# Design review: a three-helix minibinder against a bacterial Rieske domain-containing protein

The target was a bacterial Rieske domain-containing protein, or one domain of it. Rieske domains typically hold an iron-sulfur cluster.

Target sequence: MLTLLKQIFLFPYLFMKGRFMKTSGTLDNLKNNTGKIVEIEGKKVAVYKNEKGEILKLSPICPHLGCIVEWEDKNKNWLCPCHKSAFNKEGKYISGPAKSDLPQI

Starting binder sequence: QSLIEEGYRVLKELLRHASKDPEVTEIIEKMFELMDEYEEREKELKKRRNPEAARELMRDMEFMVRMMRSLLRILMQ

Predicted complex (target, then binder):
């Protein structure tokens, strides 16, 4: 069970982690039907590669409070670690407090 | 420069005031690690002469320092 104090600290930590932690992600070796957070020109980008090998670029910024989303390969979704907003592989809102899409870029 | 120093200063204060809560202490220690990551990324962006990305990263750090100060106020209650 998370205490209220731990929850108050967890959000800033997850926000920092998403923004400052270096990603190992590159477009090299990205499998079809897979998403990944990559860095392009110093900025993080959510990239989905479809079944035909076509690349879709999305803003990785959760519309709720600005945490960086992560790829959940099990469900083929983007998931915000801060409050669990979920978006489909194309960035369309599914559930959670974000209540709007990840924009294409 | 003063932003990075302020970030470490606030984290040190957070750690000092969090002594009774091991879960909060662990999170603060992980925030120290993220400050190291920020410094490395800032240096890399400056070396590559990518000023827009460096400014965006700095704005994220400014927001983080404000959040960490708010956390400190909570701990000091």
């Amino acid at each position: 069970m998370l205490t209220l104090l731990k929850q108050i600290f967890l959000f800033p930590y997850l926000f920092m982690k998403g923004r400052f932690m270096k990603t190992s992600g590159t477009l090299d070796n990205l499998k079809n039907n897979t998403g990944k957070i990559v860095e392009i020109e110093g900025k993080k980008v959510a990239v989905y590669k479809n079944e035909k090998g076509e690349i879709l670029k999305l803003s990785p910024i959760c519309p709720h409070l600005g945490c960086i989303v992560e790829w959940e390969d099990k469900n083929k979704n983007w998931l915000c670690p801060c409050h669990k907003s979920a978006f489909n592989k194309e960035g369309k809102y599914i559930s959670g407090p974000a209540k709007s899409d990840l924009p294409q870029i | 420069q003063s932003l990075i120093e302020e970030g470490y200063r606030v984290l040190k204060e957070l750690l000092r005031h969090a002594s009774k809560d091991p879960e909060v202490t662990e999170i603060i220690e992980k925030m120290f690690e993220l400050m190291d990551e920020y410094e490395e990324r800032e240096k890399e962006l400056k070396k590559r002469r990518n000023p827009e990305a460096a400014r965006e990263l700095m704005r994220d750090m400014e927001f983080m320092v404000r959040m960490m100060r708010s956390l400190l106020r909570i701990l000091m209650q």

Every structure, and every effect on binding described here, was computed by a structure prediction model; none was measured at the bench.

The starting design, a 77-residue minibinder, lay mainly against the target's N-terminal helical stretch, from Leu5 to Phe20. That surface is greasy and aromatic, with lysines and an arginine among the oily side chains. Binder helix 2 supplied Val24, Ile27, Ile28, Met31 and Leu34 to Phe9, Tyr13 and their neighbours. Helix 3 supplied Leu57, Met61, Met64, Met67, Leu71 and Leu75, running from target Phe20 back to Leu5. Charged binder residues worked around this core: Glu23 paired with target Lys6, Arg41 with Glu39, Glu44 with Lys22, Glu56 with Lys43 and Asp60 with Arg19. This design was the first incumbent.

1. The first mutant carried D60I + L75I, both on helix 3. According to the prediction, the pair made the binder far worse at holding the target, so the incumbent stayed. Asp60 had formed a salt bridge with target Arg19 and touched Phe20; Leu75 had covered Leu5 and Phe9. The mutant had no reliably placed interface to compare. Isoleucine has no charge to offer Arg19, which may have contributed, but the two substitutions were not separated.

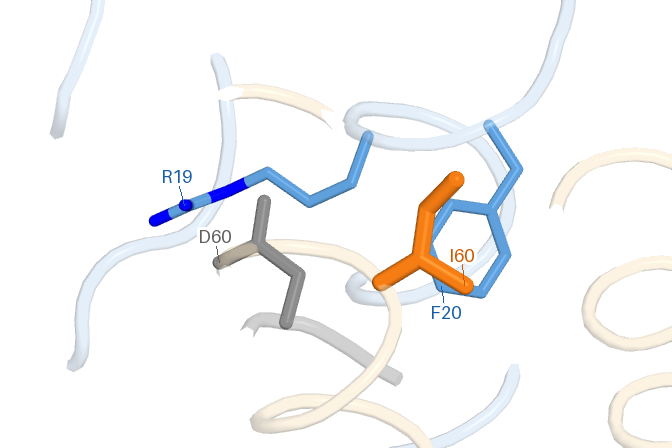
D60I near target Arg19 and Phe20, with the old side chain gray, the new one orange and the target blue; the variant is laid onto the earlier design's pose. Throughout, dashed lines are the polar contacts of just the one model drawn; only those that persist from model to model count as bonds in the text.

2. The next mutant joined Y38A on helix 2 to L75F on helix 3. The pair left the design a weaker predicted binder, and the incumbent was retained. Phe75 still covered target Leu5 and Phe9, as leucine had. Ala38 still touched Phe20, but with a much smaller side chain than tyrosine's, a likely source of some of the loss. Contacts from Glu37 to Met21 and Glu44 to Lys22 also disappeared.

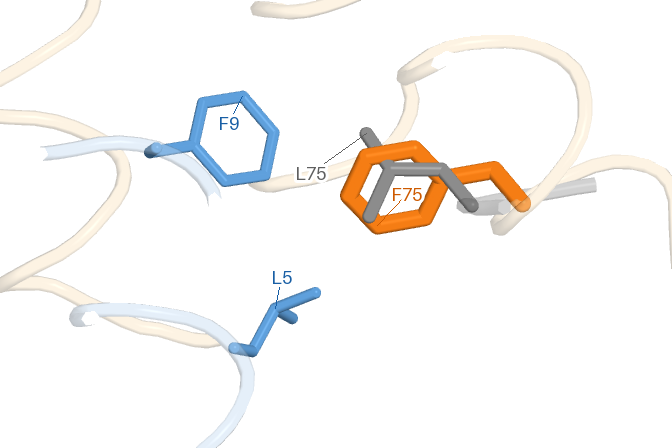
L75F beside target Leu5 and Phe9.

3. E37M + L75R changed helix 2 and the far end of helix 3. In our computational screen, this mutant was predicted to weaken binding severely, so it was set aside. Met37 kept the incumbent's contact with target Met21 and added Phe20. Arg75, however, lost Phe9 and only grazed Leu5, plausibly because a charged side chain suits that oily pocket poorly. Met31 and Leu34 also lost contacts, so the blame could not be assigned to one substitution.

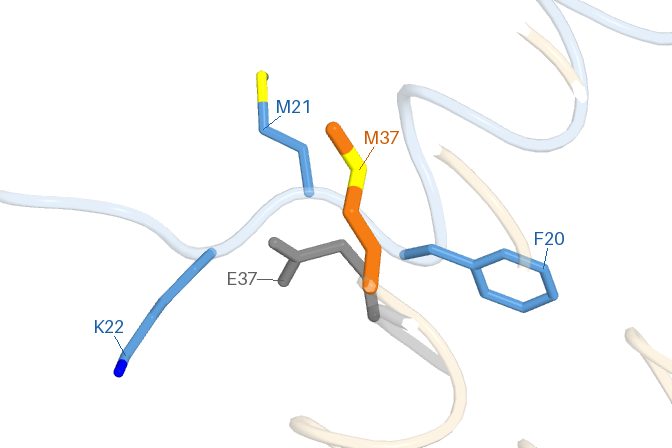
E37M near target Phe20, Met21 and Lys22.

4. I27K + A53E placed a charge on helix 2 and another on helix 3. Predicted binding after the two substitutions was weaker, and the incumbent stood. Ile27 had rested on target Phe9 and Tyr13; Lys27 kept Tyr13, gained Leu10 and gave up Phe9. Ala53 had sat against Gly42, whereas Glu53 made only marginal contact with Glu41 and Lys43. Lysine's charge probably fitted the greasy surface less well than isoleucine did.

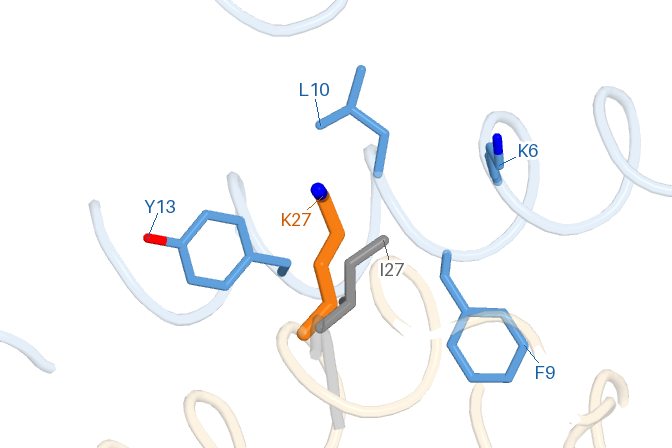
I27K among target Lys6, Phe9, Leu10 and Tyr13.

5. M31V + E44R altered two helix 2 positions. According to the prediction, they made the binder worse at holding the target, and the incumbent was kept. Met31 had spanned target Pro12, Tyr13 and Met16; the shorter valine reached only Tyr13, which may explain part of the loss. Arg44 exchanged the salt bridge with Lys22 for one with Glu39. Elsewhere, the Glu23 salt bridge with Lys6 was lost.

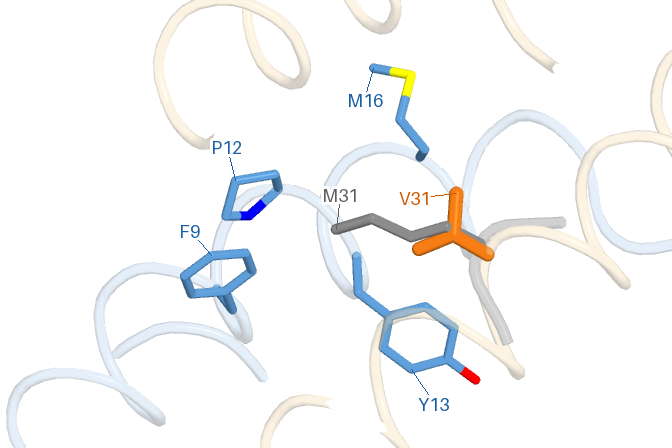
M31V near target Phe9, Pro12, Tyr13 and Met16.

6. L34F + E37I enlarged one helix 2 side chain and removed the charge from another. The pair left the design a weaker binder in the model's estimate, so it was not carried forward. Phe34 held all of leucine's contacts (Tyr13, Met16, Lys17 and Met21) and added target Phe20. Ile37 traded Met21 for Phe20. Arg41 lost its hydrogen bond to the backbone of Arg19, and Asp60 and Met64 both left Phe20. The bulkier phenylalanine may have disturbed these neighbours.

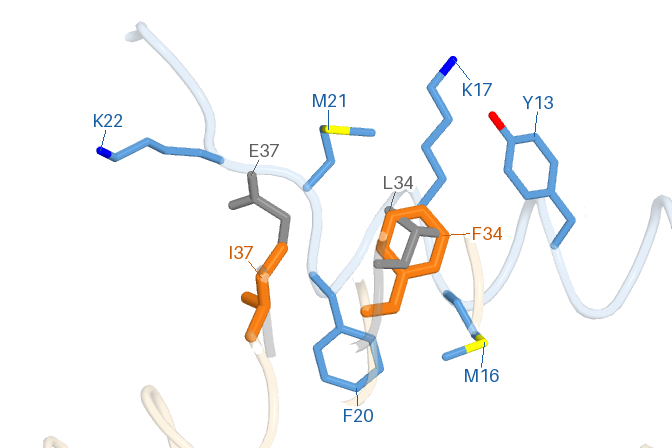
L34F and E37I near target Tyr13, Met16, Lys17, Phe20, Met21 and Lys22.

7. L34S + M61F revisited position 34 and changed helix 3. In our computational screen, the mutant was predicted to weaken binding, leaving the incumbent in place. Leu34 had touched target Tyr13, Met16, Lys17 and Met21; Ser34 retained only Met16. Phe61 stayed against Phe20, as methionine had. Serine is small and polar, so it probably filled this greasy site poorly, although M61F was not tested apart from it.

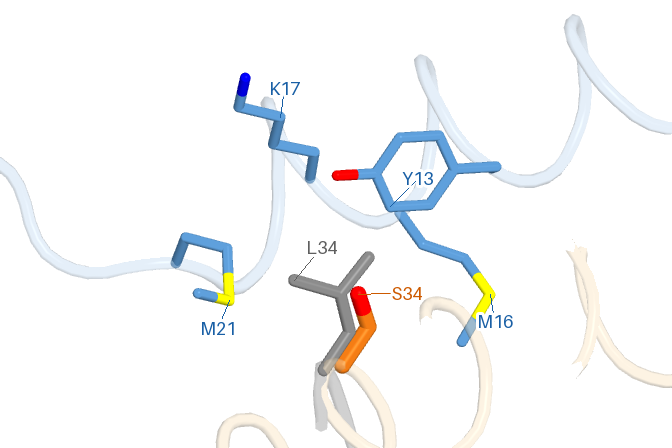
L34S near target Tyr13, Met16, Lys17 and Met21.

8. M67V + L71I reshaped two greasy side chains on helix 3. Predicted binding after this pair was stronger, and the mutant became the new incumbent. Val67 kept target Phe11 and Pro12, while Ile71 kept Ile8 and Phe9 but dropped Pro12. Asp60 gained Phe15, Phe63 gained Phe11 and Ala53 gained Lys43. Against that, Arg41 lost its hydrogen bond to the backbone of Arg19, and Glu44 its salt bridge with Lys22. The contacts did not clearly explain the gain.

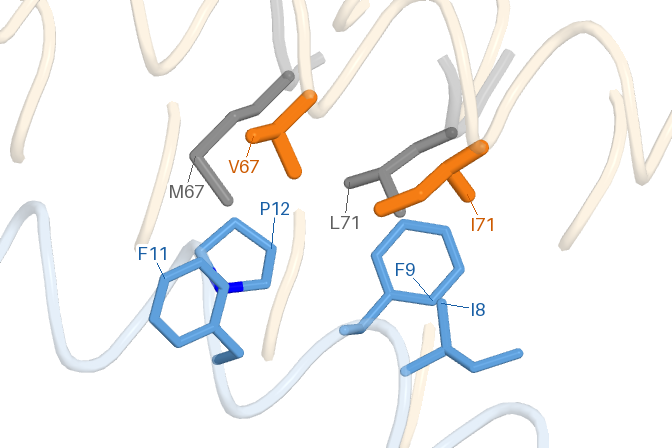
L71I and M67V against target Ile8, Phe9, Phe11 and Pro12.

9. Built on that new incumbent, I28T + K30G trimmed two helix 2 side chains. According to the prediction, the mutant was about as good at holding the target as before, so the incumbent remained. Ile28 had touched target Phe9 and Lys30 had touched Tyr13; threonine and glycine left only faint contact at each. These two contacts perhaps contributed little, though opposing effects could also have cancelled.

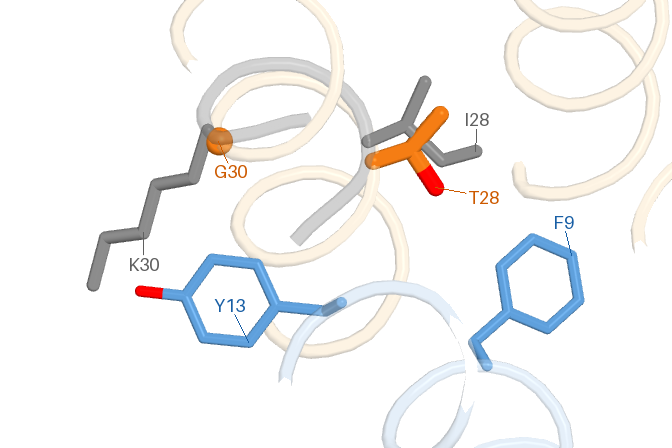
I28T and K30G near target Phe9 and Tyr13.

10. M31V + E56V brought valine back to position 31 and put another on helix 3. The pair left the design a far weaker predicted binder, and it was dropped. Val31 again kept target Tyr13 but lost Pro12 and Met16. Glu56 had formed a salt bridge with Lys43; uncharged Val56 could not, and it found no steady contact. Asn50 also lost its hydrogen bond to the backbone of Glu41. Losing the charge pair may have added to the damage.

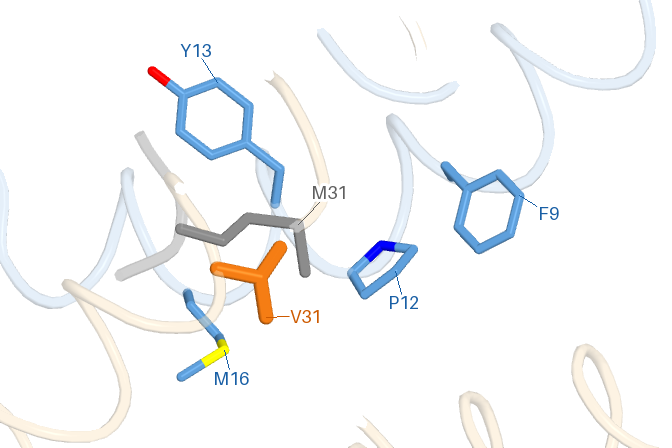
M31V near target Phe9, Pro12, Tyr13 and Met16, in the later background.

11. E23Q + M31F changed a charged and a greasy position on helix 2. In our computational screen, the mutant was predicted to weaken binding greatly, so the incumbent held. Phe31 kept target Pro12 and Tyr13 and gained Phe9, but lost Met16. Gln23 only brushed Lys6, where Glu23 had formed a salt bridge. Glutamine carries no charge to pair with lysine, a plausible part of the loss.

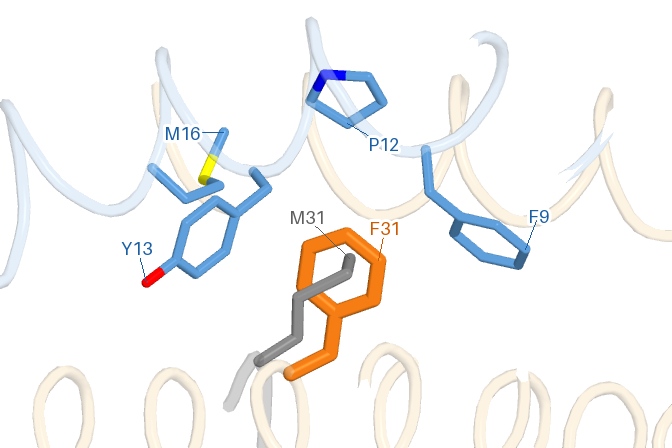
M31F near target Phe9, Pro12, Tyr13 and Met16.

12. D21L + N50L placed leucines in the binder's two loops. Predicted binding after these substitutions was stronger, and the mutant became the new incumbent. Asp21 had already touched target Leu2, and Leu21 did too. Asn50 gave up its hydrogen bond to the backbone of Glu41, while Leu50 lay against that same residue. Leucine is probably the better partner for Leu2, but the pair was tested only together.

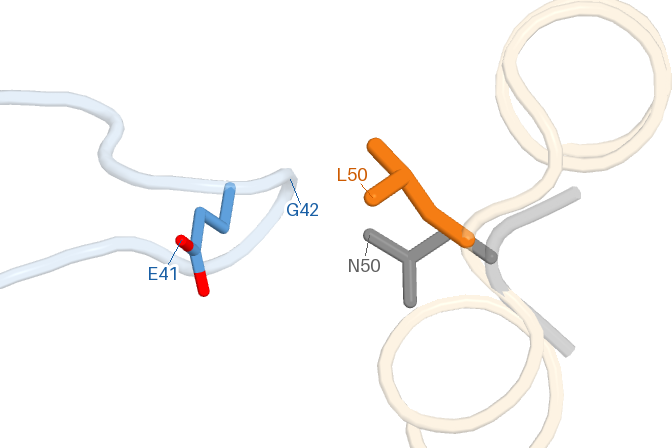
N50L near target Glu41 and Gly42.

13. A18V + K30G, made on the latest incumbent, changed helix 1 and helix 2. According to the prediction, the mutant was far worse at holding the target, and it was rejected. Ala18 had made no steady contact; Val18 reached target Leu5, Lys6 and Phe9. Gly30 again barely met Tyr13. Because K30G had been neutral beside I28T, suspicion falls on A18V, though the background differed. The added contacts do not explain the loss.

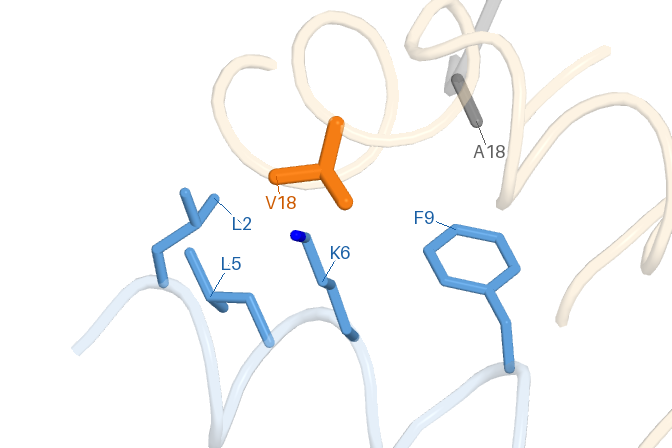
A18V near target Leu2, Leu5, Lys6 and Phe9, with the old binder laid onto the new pose.

14. S70A + I74L changed two helix 3 positions. The pair left the design an equally good binder, as far as the model could tell, so the incumbent stayed. Neither position had a steady target contact before or after, which fits the lack of any clear effect.

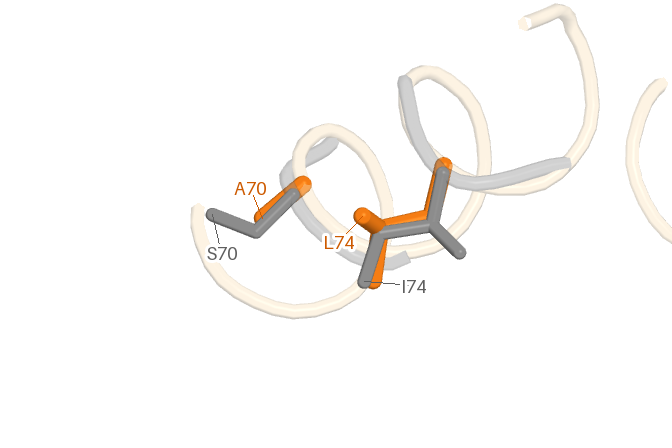
S70A and I74L, with no target residue close enough to be drawn.

15. V24L + S70A paired a helix 2 contact residue with a position away from the target. In our computational screen, the mutant was predicted to leave binding about unchanged, and the incumbent was kept. Val24 had covered target Leu5 and Phe9; Leu24 kept both and added Lys6. Ala70 again touched nothing. The larger side chain probably preserved the greasy contact without improving on it.

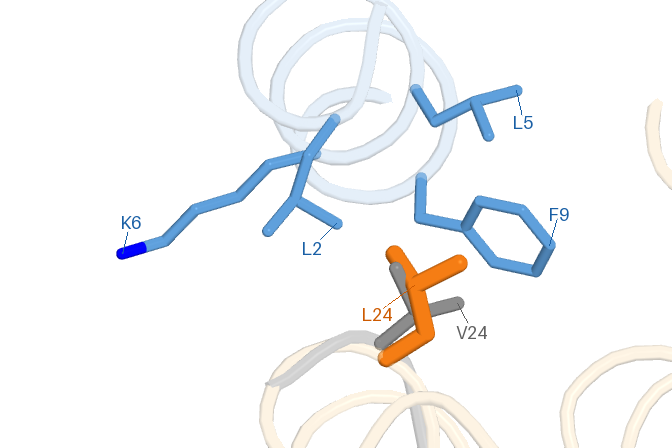
V24L near target Leu2, Leu5, Lys6 and Phe9.

16. L50A + L57Q changed the second loop and helix 3. Predicted binding after the pair was far weaker, and the incumbent survived. Ala50 lost leucine's contact with target Glu41. Gln57 gave up Phe20 for a hydrogen bond to the backbone of Arg19. The whole binder also shifted, and several contacts on helices 1 and 2 rearranged. Polar glutamine was probably a poor substitute for leucine against Phe20, but the two changes remain entangled.

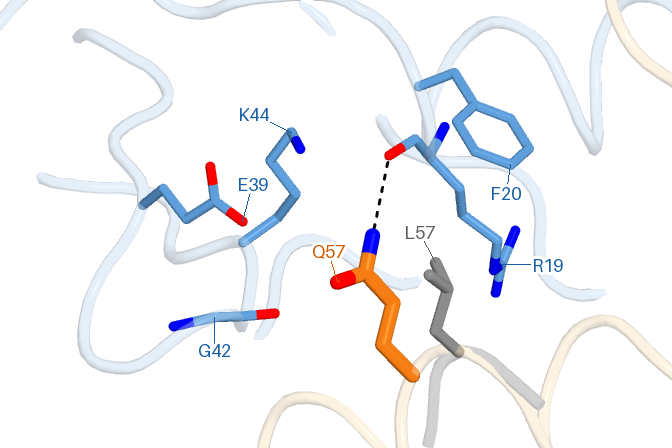
L57Q near target Arg19, Phe20, Glu39, Gly42 and Lys44.

The last incumbent was the overall best, carrying M67V + L71I + D21L + N50L. It was predicted to bind far more strongly than the starting design, with a confidently modelled interface.

Final binder sequence: QSLIEEGYRVLKELLRHASKLPEVTEIIEKMFELMDEYEEREKELKKRRLPEAARELMRDMEFMVRVMRSILRILMQ

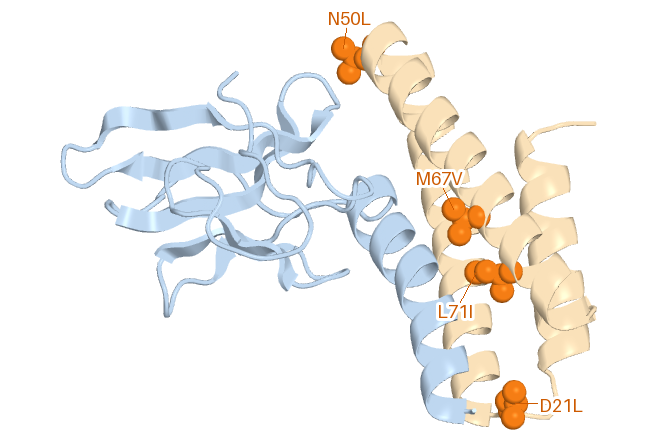
The final complex, with the target pale blue, the binder pale orange and the side chains changed from the start shown as orange spheres.

**What this target wants from a binder**

The predictions favor a greasy core along the target's N-terminal helical stretch. On helix 2, position 27 calls for an oily side chain facing Phe9 and Tyr13. Position 31 favors methionine: valine and phenylalanine both lost Met16 and both sat in weaker mutants, though always with a partner. Position 34 favors leucine over serine or phenylalanine, with the same caution. Position 24 accepts valine or leucine.

On helix 3, valine at 67 and isoleucine at 71 are favored as a pair, while leucine is the safest choice at 57, against Phe20, and at 75, against Phe9. In the loops, leucines at 21 and 50 are favored together.

Around that core, charge should answer charge: acids at 23 and 60 for Lys6 and Arg19, acids on early helix 3 for Lys43, and Arg41 for Glu39. The predictions advise against charged or small polar side chains in the greasy core, against removing those acids, and against added bulk at 18. Positions 70 and 74 make no steady contact and offer little leverage. Most of these lessons come from paired substitutions, so testing them singly would be the natural next step.